# A nanobody against Halonotius superoxide dismutase

The starting design is a nanobody (VHH) that sits on a largely helical, aromatic-rich patch of superoxide dismutase from Halonotius.

Target sequence: MSYELDPLPYEYDALEPHLDEQVLTWHHDTHHQGYVDGWNSAEETLAENRENHDFGSSAGAIRDVTHNSSGHILHDLFWQNMSSEGGDEPSGDLADRIAEDFGSYEAWKGEFEAAAGSASGWALLVYDTFSNQLRNVVVDNHDEGAVWGGHPVLALDVWEHSYYYDYGPNRGEFVDNFFEVVDWDEPSARYQQAVELFE

Starting design: QVQLVETGGGLVQPGGSLRLSCAASGFELIILLKGWARQVPGKGLEWVSYIVSNGRTYYQDSVKGRFTISRDNAKSTVYLQMNSLKPEDTAVYYCATAQLDLETGGLSHSWGQGTQVTVSS

Predicted starting complex, target first:
């Protein structure tokens, strides 16, 4: 079975003026598709190597699975936690837990923005199933800095190709605009799933 | 590869004006940003102003209201009109672009050789 790129959950121009239609087109149709293709190619190589009992290229293919599957998964999360109806602050159980674990929404957001400013790939809010608390995480590349057992709640892609078209080197303005399109229903659902399965 | 040619630098008295021009040429790459950075003596390189593809502009706080960036896409040229110049504007000014390699998703930057702007009595 091969993996496929899902369509965006909205029209390509739905996140304007915060993210231009052209960025979503390149980012989803070319870059994200590349991770799907790379994942499928690596899995095919591994299956062929197992069938032929020839593992000379398998370590490289395993690394490609890690890289490409992470790239695909993170981009899916990113698309899904934004919408044209986004913005505002979280509510309900997620909002309560953010206040509990970080002291306030403002403290969480400030810490998340610091992570976004330092990352070479992604800033995430995760539910850390080891300690049973929310945690901000920096992920460099797509697969470095992961928290083992961390369940993603909110994902923000800070690779330059995500924001340079709209903001140039002003990553801070991009991050401010991301909060205008965050669809908090999705992070809330992810949080609830994590709590129901792991607490 | 993108080639950048700056013109318009020189010596000017405080309160004077200069207009910098930068013509871009080279391979067909997707240009995401055109703009100007400067290297002030004793300081590092800093962005002065830029235009991104959607027309949004940025100005460093110290130049807002005095400098105006503009572009002519038909000529692949970006301009920086510098008015009310001050001695602290003395720097080497570099034209810069950022471009996207669509195949890899990577960005790269290209820089001109720089043009000296000196604001002095």
């Amino acid at each position: 079975m091969s993996y496929e790129l899902d369509p965006l959950p909205y029209e390509y121009d739905a996140l304007e003026p915060h993210l231009d239609e052209q960025v979503l087109t390149w980012h989803h149709d070319t870059h994200h598709q590349g991770y799907v293709d790379g994942w499928n190619s690596a899995e095919e190589t591994l299956a062929e190597n197992r069938e032929n009992h020839d593992f000379g290229s398998s370590a490289g293919a395993i690394r490609d699975v890690t890289h490409n599957s992470s790239g695909h998964i993170l981009h899916d999360l990113f698309w899904q936690n934004m919408s044209s109806e986004g913005g505002d602050e979280p509510s309900g159980d997620l909002a309560d837990r953010i206040a509990e674990d970080f002291g306030s929404y403002e403290a969480w957001k400030g810490e998340f923005e610091a992570a976004a400013g330092s990352a070479s790939g992604w800033a995430l809010l995760v539910y850390d199933t080891f300690s049973n608390q929310l945690r901000n995480v920096v992920v460099d590349n797509h697969d470095e800095g992961a928290v083992w057992g961390g369940h993603p709640v909110l994902a923000l892609d800070v690779w330059e190709h995500s924001y340079y078209y709209d903001y140039g080197p002003n990553r801070g303005e991009f991050v401010d605009n991301f909060f205008e399109v965050v669809d908090w229903d999705e992070p809330s659902a992810r949080y609830q799933q994590a709590v129901e399965l792991f607490e | 590869q993108v080639q950048l040619v700056e013109t318009g630098g020189g010596l000017v008295q405080p309160g004077g004006s200069l207009r910098l021009s930068c013509a871009a040429s080279g391979f067909e790459l997707i240009i995401l940003l055109k703009g100007w950075a400067r290297q002030v003596p004793g300081k590092g390189l800093e962005w002065v102003s830029y235009i991104v593809s959607n027309g949004r502009t940025y100005y460093q706080d110290s130049v807002k209201g005095r400098f105006t960036i503009s572009r002519d896409n038909a000529k692949s040229t970006v301009y920086l009109q510098m008015n009310s110049l001050k001695p602290e504007d003395t720097a080497v000014y570099y034209c810069a672009t950022a471009q996207l390699d669509l195949e890899t998703g990577g960005l790269s930057h290209s820089w001109g050789q720089g043009t000296q702007v000196t604001v002095s009595s």

Numbering is sequential along each chain rather than following an antibody scheme. The binder's CDR1 lies against target Trp26, Tyr165 and Pro169, while CDR2 follows the stretch from Tyr165 to Pro169. CDR3 reaches target Trp26, Thr30, Glu160, His161 and Tyr164.

All structures and effects here are computed, and none is confirmed by experiment. Each step makes substitutions in the binder and is compared with the baseline, the best design so far.

## The CDR3 backbone and CDR1

Step 1, glycine 105 to asparagine, is predicted to weaken binding. The backbone of Gly105 hydrogen-bonds to target His161. Asparagine rests against target His31 instead, and binder Leu102 loses contact with target Thr30. The loop may need glycine's small size or flexibility to sit this close.

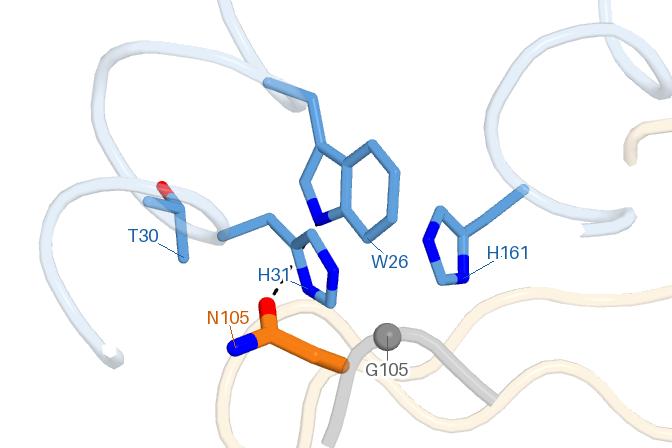
Glycine 105 to asparagine near target Trp26, Thr30, His31 and His161, with the old side chain gray, the new one orange and target residues blue. Here and below, any dashes link polar atoms that lie close in one sampled model; the text counts only contacts that most of the models share.

In step 2, leucine 32 to arginine is predicted to be detrimental to binding. Leu32 lies against target Trp26 and Tyr165, whereas the arginine cannot be placed reliably. A long, charged side chain plausibly suits these rings less well, but that remains conjecture.

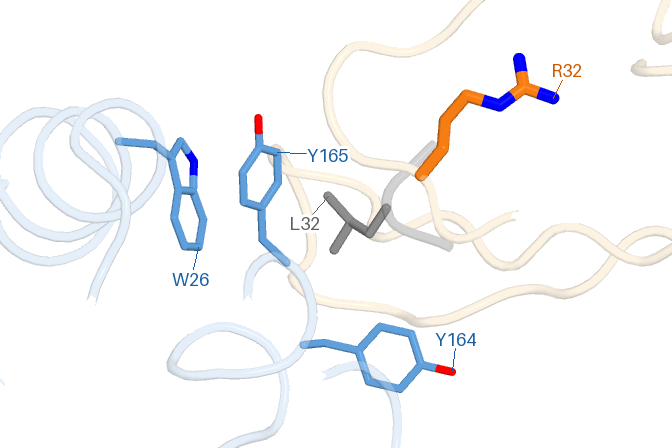
Leucine 32 to arginine, with target Trp26, Tyr164 and Tyr165.

## The acidic residues and the aromatic patch

Step 3 pairs asparagine 54 to lysine with leucine 107 to valine, and the predicted affinity rises. Asn54 hydrogen-bonds to target Asp166; the longer, positive lysine forms a salt bridge with target Asp20 and lies along Tyr165. Valine keeps leucine's contacts with target Glu160, His161 and Tyr164. Elsewhere, binder Tyr50 gains packing against target Gly168 and His109 against Tyr164, while Arg56 leaves Tyr167. The salt bridge is an appealing explanation, but this step cannot separate the substitutions. Both enter the baseline.

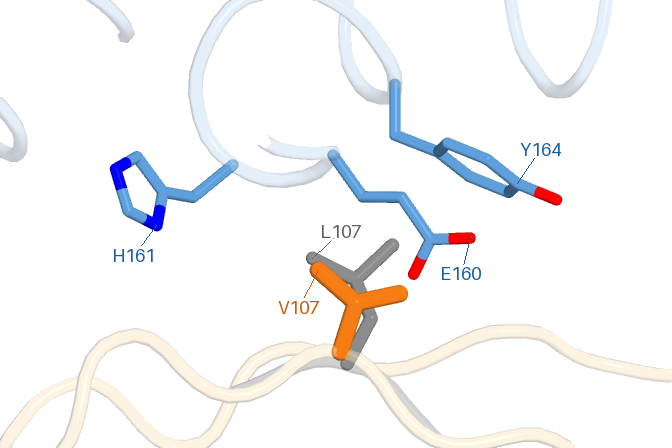
Leucine 107 to valine, with target Glu160, His161 and Tyr164.

Step 4 tests isoleucine 30 to phenylalanine, which neither helps nor hurts predicted binding appreciably. The ring gives up isoleucine's contact with target Trp26 for Gln22 and Tyr165. Binder Leu102 moves its backbone hydrogen bond from target His31 to Trp26 and loses Thr30. These exchanges seem to balance, and the baseline keeps Ile30.

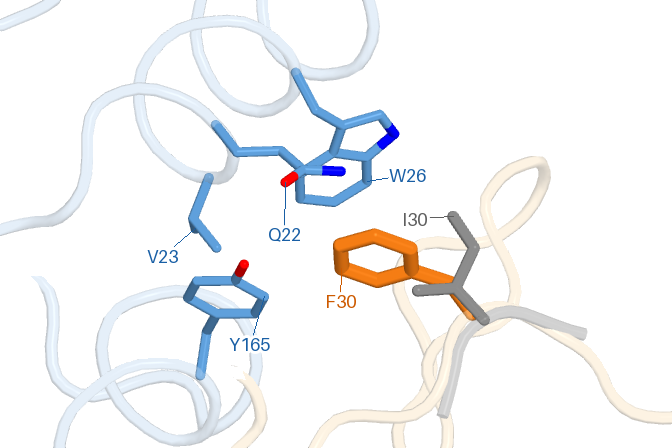
Isoleucine 30 to phenylalanine, with target Gln22, Val23, Trp26 and Tyr165.

## Along CDR3

Step 5, valine 107 to serine, weakens modelled binding. Serine hydrogen-bonds to target Glu160, as does binder His109, but it lacks valine's packing against His161 and Tyr164. Binder Tyr50 and Leu102 also lose their hydrogen bonds to target Tyr167 and His31. The new polar contacts apparently do not repay these losses.

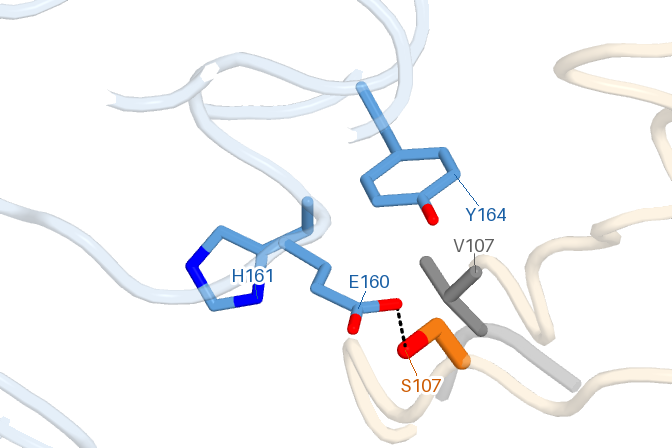
Valine 107 to serine, with target Glu160, His161 and Tyr164.

Applied together in step 6, tyrosine 58 to tryptophan and leucine 102 to tyrosine are predicted to be strongly detrimental. Either ring at 58 only grazes target Asn170. Tyr102 retains target Trp26 but loses leucine's packing on Thr30 and its backbone hydrogen bond to His31. Binder Ile30 leaves target Trp26, and Tyr50 leaves Tyr167 and Gly168, although Lys54 finds a salt bridge with Glu16. A ring may be too bulky at 102, but neither substitution is tested alone.

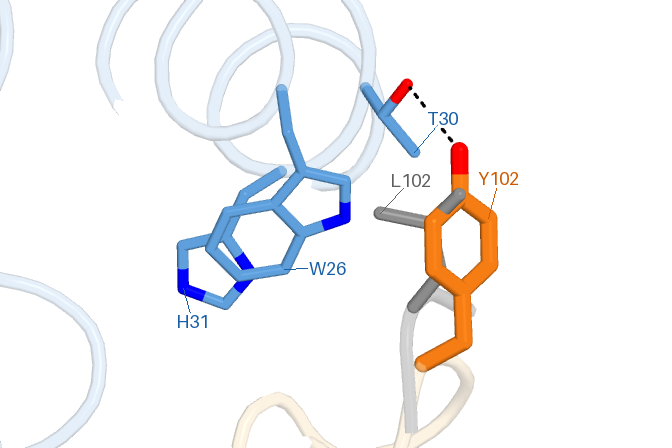
Leucine 102 to tyrosine, with target Trp26, Thr30 and His31.

With serine 108 to leucine in step 7, the computed affinity rises. Neither side chain makes lasting contact with the target. Next door, binder His109 switches its hydrogen bond from target Tyr164 to Glu160, and Val107 comes off Tyr164. The contacts do not clearly explain the gain, which may come from the shape of the loop. Leu108 joins the baseline.

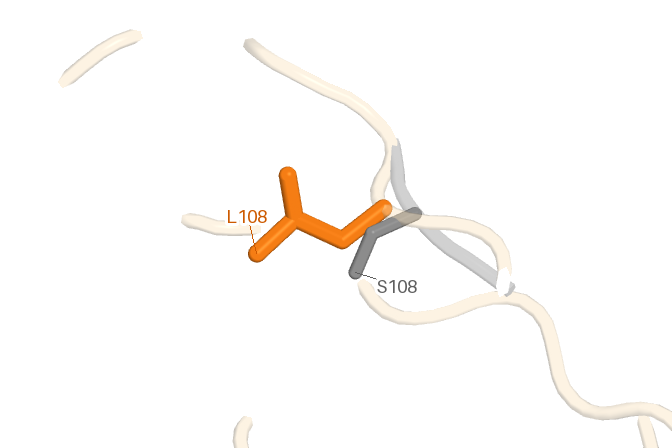
Serine 108 to leucine, with no target residue near enough to draw.

## CDR2 and the stretch around target Tyr167

Step 8 tests valine 52 to leucine, which helps predicted binding. Valine only skims the target from Tyr164 to Gly168, while leucine, one carbon longer, settles against Tyr167. Binder Leu32 also picks up target Trp26, and Ser53 releases Tyr165. The extra reach probably fills a gap beside the Tyr167 ring. Leu52 is carried forward.

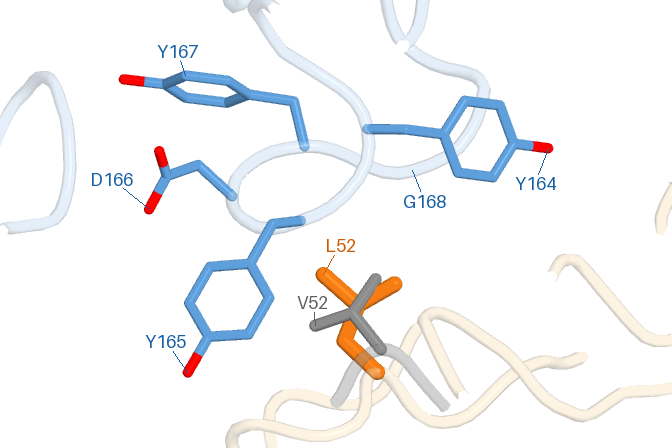
Valine 52 to leucine, with target Tyr164, Tyr165, Asp166, Tyr167 and Gly168.

Step 9 combines tyrosine 50 to methionine with leucine 52 to isoleucine, and greatly weakens predicted binding. Methionine still meets target Pro169, but without a flat ring to lay against it. Isoleucine, which branches nearer the backbone than leucine, contacts target Asp166 instead of Tyr167. Binder Leu32 also loses packing on target Tyr164, and His109 on Glu160. Either change of shape could be responsible.

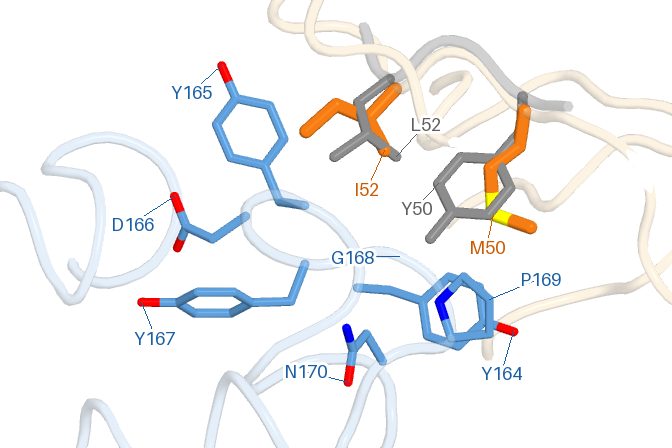
Leucine 52 to isoleucine and tyrosine 50 to methionine, with the target stretch from Tyr164 to Asn170.

## Around target Tyr164 and Tyr165

In step 10, leucine 33 to proline with arginine 56 to alanine is predicted to be detrimental. Proline keeps leucine's contact with target Tyr164 and adds Tyr165 and Gly168. Alanine cannot make the salt bridge that Arg56 has by now formed with target Glu173. Binder Ile30 and Ser53 engage target Tyr165, but Leu32 loses Trp26 and Tyr164, and Lys54 loses the salt bridge it now has with Asp166. The missing charge, proline's rigid backbone or both may be the cause.

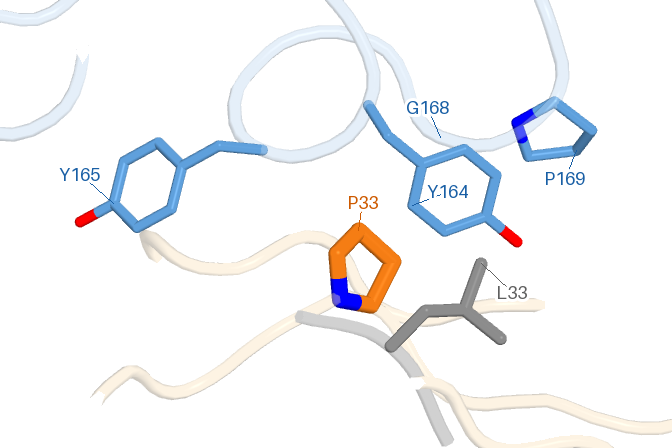
Leucine 33 to proline, with target Tyr164, Tyr165, Gly168 and Pro169.

With leucine 32 to tyrosine in step 11, the expected affinity falls. Leu32 spans target Trp26, Tyr164 and Tyr165, whereas the new ring meets only the tyrosines. Binder Ser53 gains target Tyr165, but the salt bridge from Lys54 to Asp166 breaks. A rigid ring seems to fit this site less well.

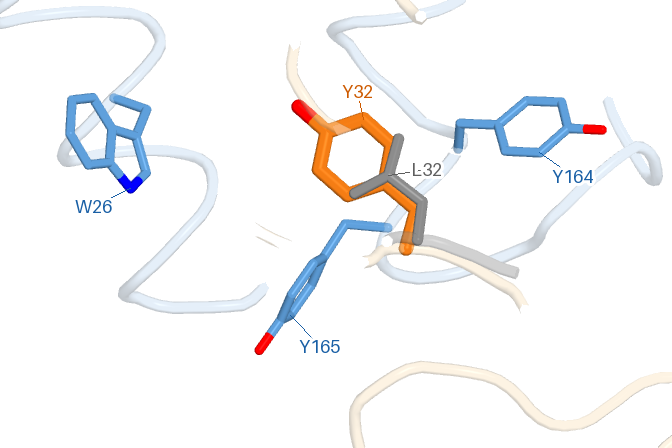
Leucine 32 to tyrosine, with target Trp26, Tyr164 and Tyr165.

Step 12 tests leucine 32 to valine, which hurts modelled binding. The shorter side chain reaches only target Tyr165. Binder Leu100 gains target His161 and Val107 gains Tyr164, while His109 loses packing on Glu160. Taken with the arginine and tyrosine results, this suggests that the site favors leucine's particular size and shape as well as its nonpolar character.

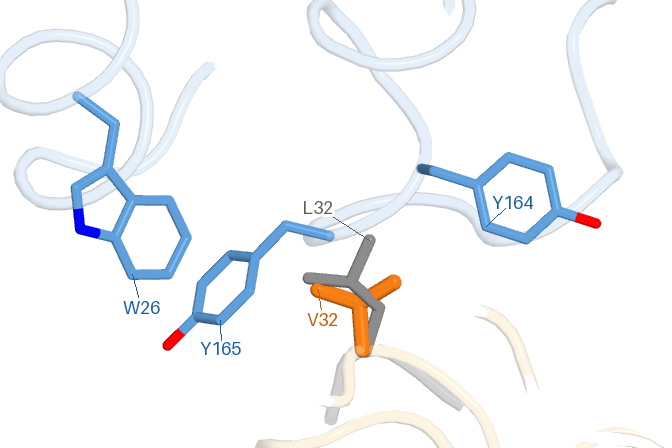
Leucine 32 to valine, with target Trp26, Tyr164 and Tyr165.

Step 13, alanine 98 to leucine, is predicted to weaken binding. Both side chains contact target Tyr164, but with leucine present, binder Leu32, Leu33 and His109 all lose their packing against that ring. The added bulk probably holds Tyr164 away from its other partners.

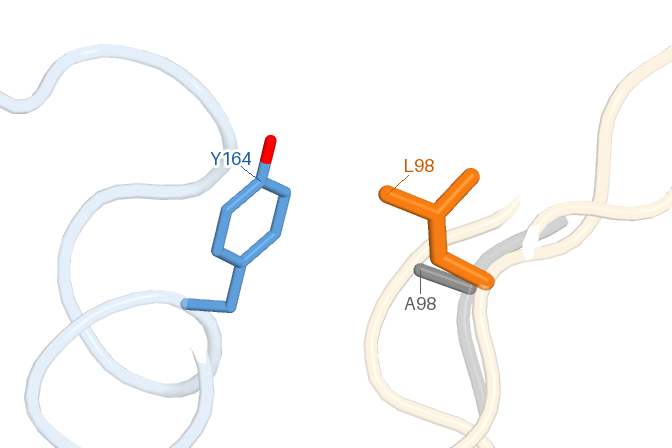
Alanine 98 to leucine, with target Tyr164.

## Beside target Glu160, Asp20 and Asp166

In step 14, valine 107 to proline is predicted to be highly detrimental. Proline keeps valine's contact with target Glu160 and adds Tyr164. However, binder Leu102 comes away from target Trp26 and Thr30, and the backbone hydrogen bond to His161 passes from binder Gly105 to Thr104. Proline's constrained backbone likely reshapes CDR3, so a local gain costs contacts farther along the loop.

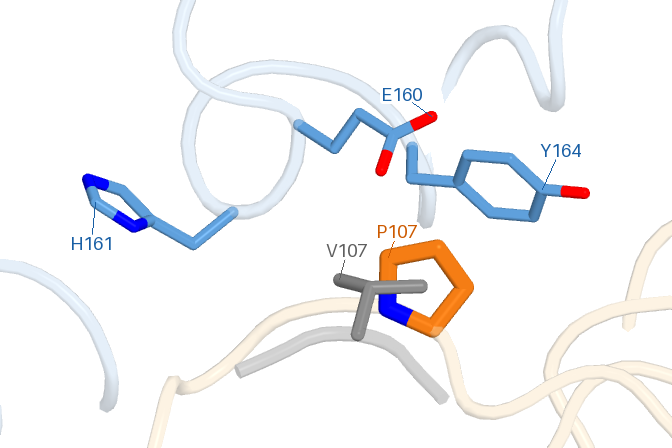
Valine 107 to proline, with target Glu160, His161 and Tyr164.

With lysine 54 to leucine in step 15, the predicted affinity falls. Leucine preserves the packing on target Tyr165, which binder Ser53 now touches too, but it cannot form lysine's salt bridges with Asp20 and Asp166. This single substitution supports a role for positive charge at 54.

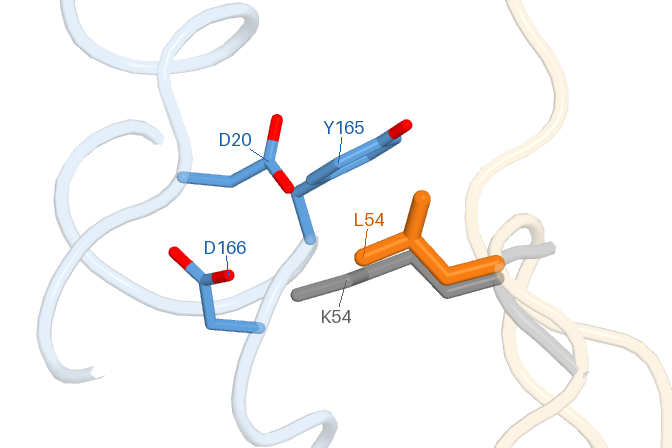
Lysine 54 to leucine, with target Asp20, Tyr165 and Asp166.

## What the target favors

The best design is the baseline from step 8, carrying Leu52, Lys54, Val107 and Leu108. Its interface is modelled with confidence, and its predicted binding is far better than that of the starting design.

Final design: QVQLVETGGGLVQPGGSLRLSCAASGFELIILLKGWARQVPGKGLEWVSYILSKGRTYYQDSVKGRFTISRDNAKSTVYLQMNSLKPEDTAVYYCATAQLDLETGGVLHSWGQGTQVTVSS

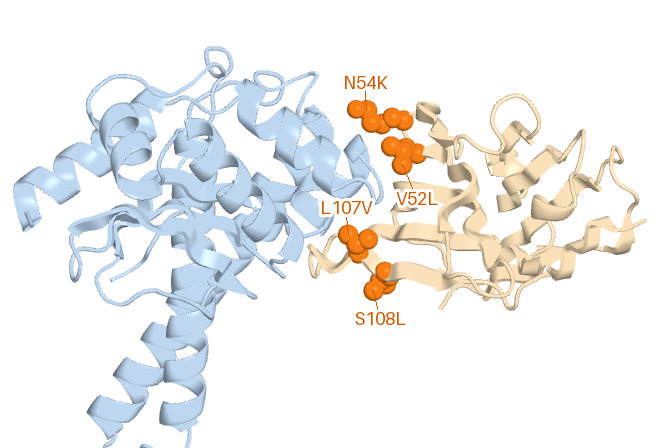
The whole final complex, with the target pale blue, the binder pale orange and side chains that differ from the start as orange spheres.

The predictions favor well-fitted aliphatic side chains against the target's aromatic rings. Binder Leu32 spans target Trp26, Tyr164 and Tyr165, and Leu52 reaches Tyr167. Binder Ile30, Leu100 and Leu102 cover target Trp26, with phenylalanine tolerated at 30. A small residue at 98 appears to leave room around target Tyr164. Binder Trp47 and Tyr50 lie against target Pro169, though neither is tested alone.

The target's acidic residues appear to suit positive or hydrogen-bonding partners: binder Lys54 for Asp20 and Asp166, Arg56 for Glu173, and His109 for Glu160. Of these, only position 54 is probed by a single substitution. In CDR3, the predictions favor glycine at 105, a nonpolar residue such as valine at 107, and leucine at 108 despite its lack of steady contact.

They disfavor arginine, tyrosine or valine at 32, loss of charge at 54, extra bulk at 98 or 105, and serine or especially proline at 107. A new contact is a poor guide by itself, because the predicted outcome also depends on what the neighboring residues give up.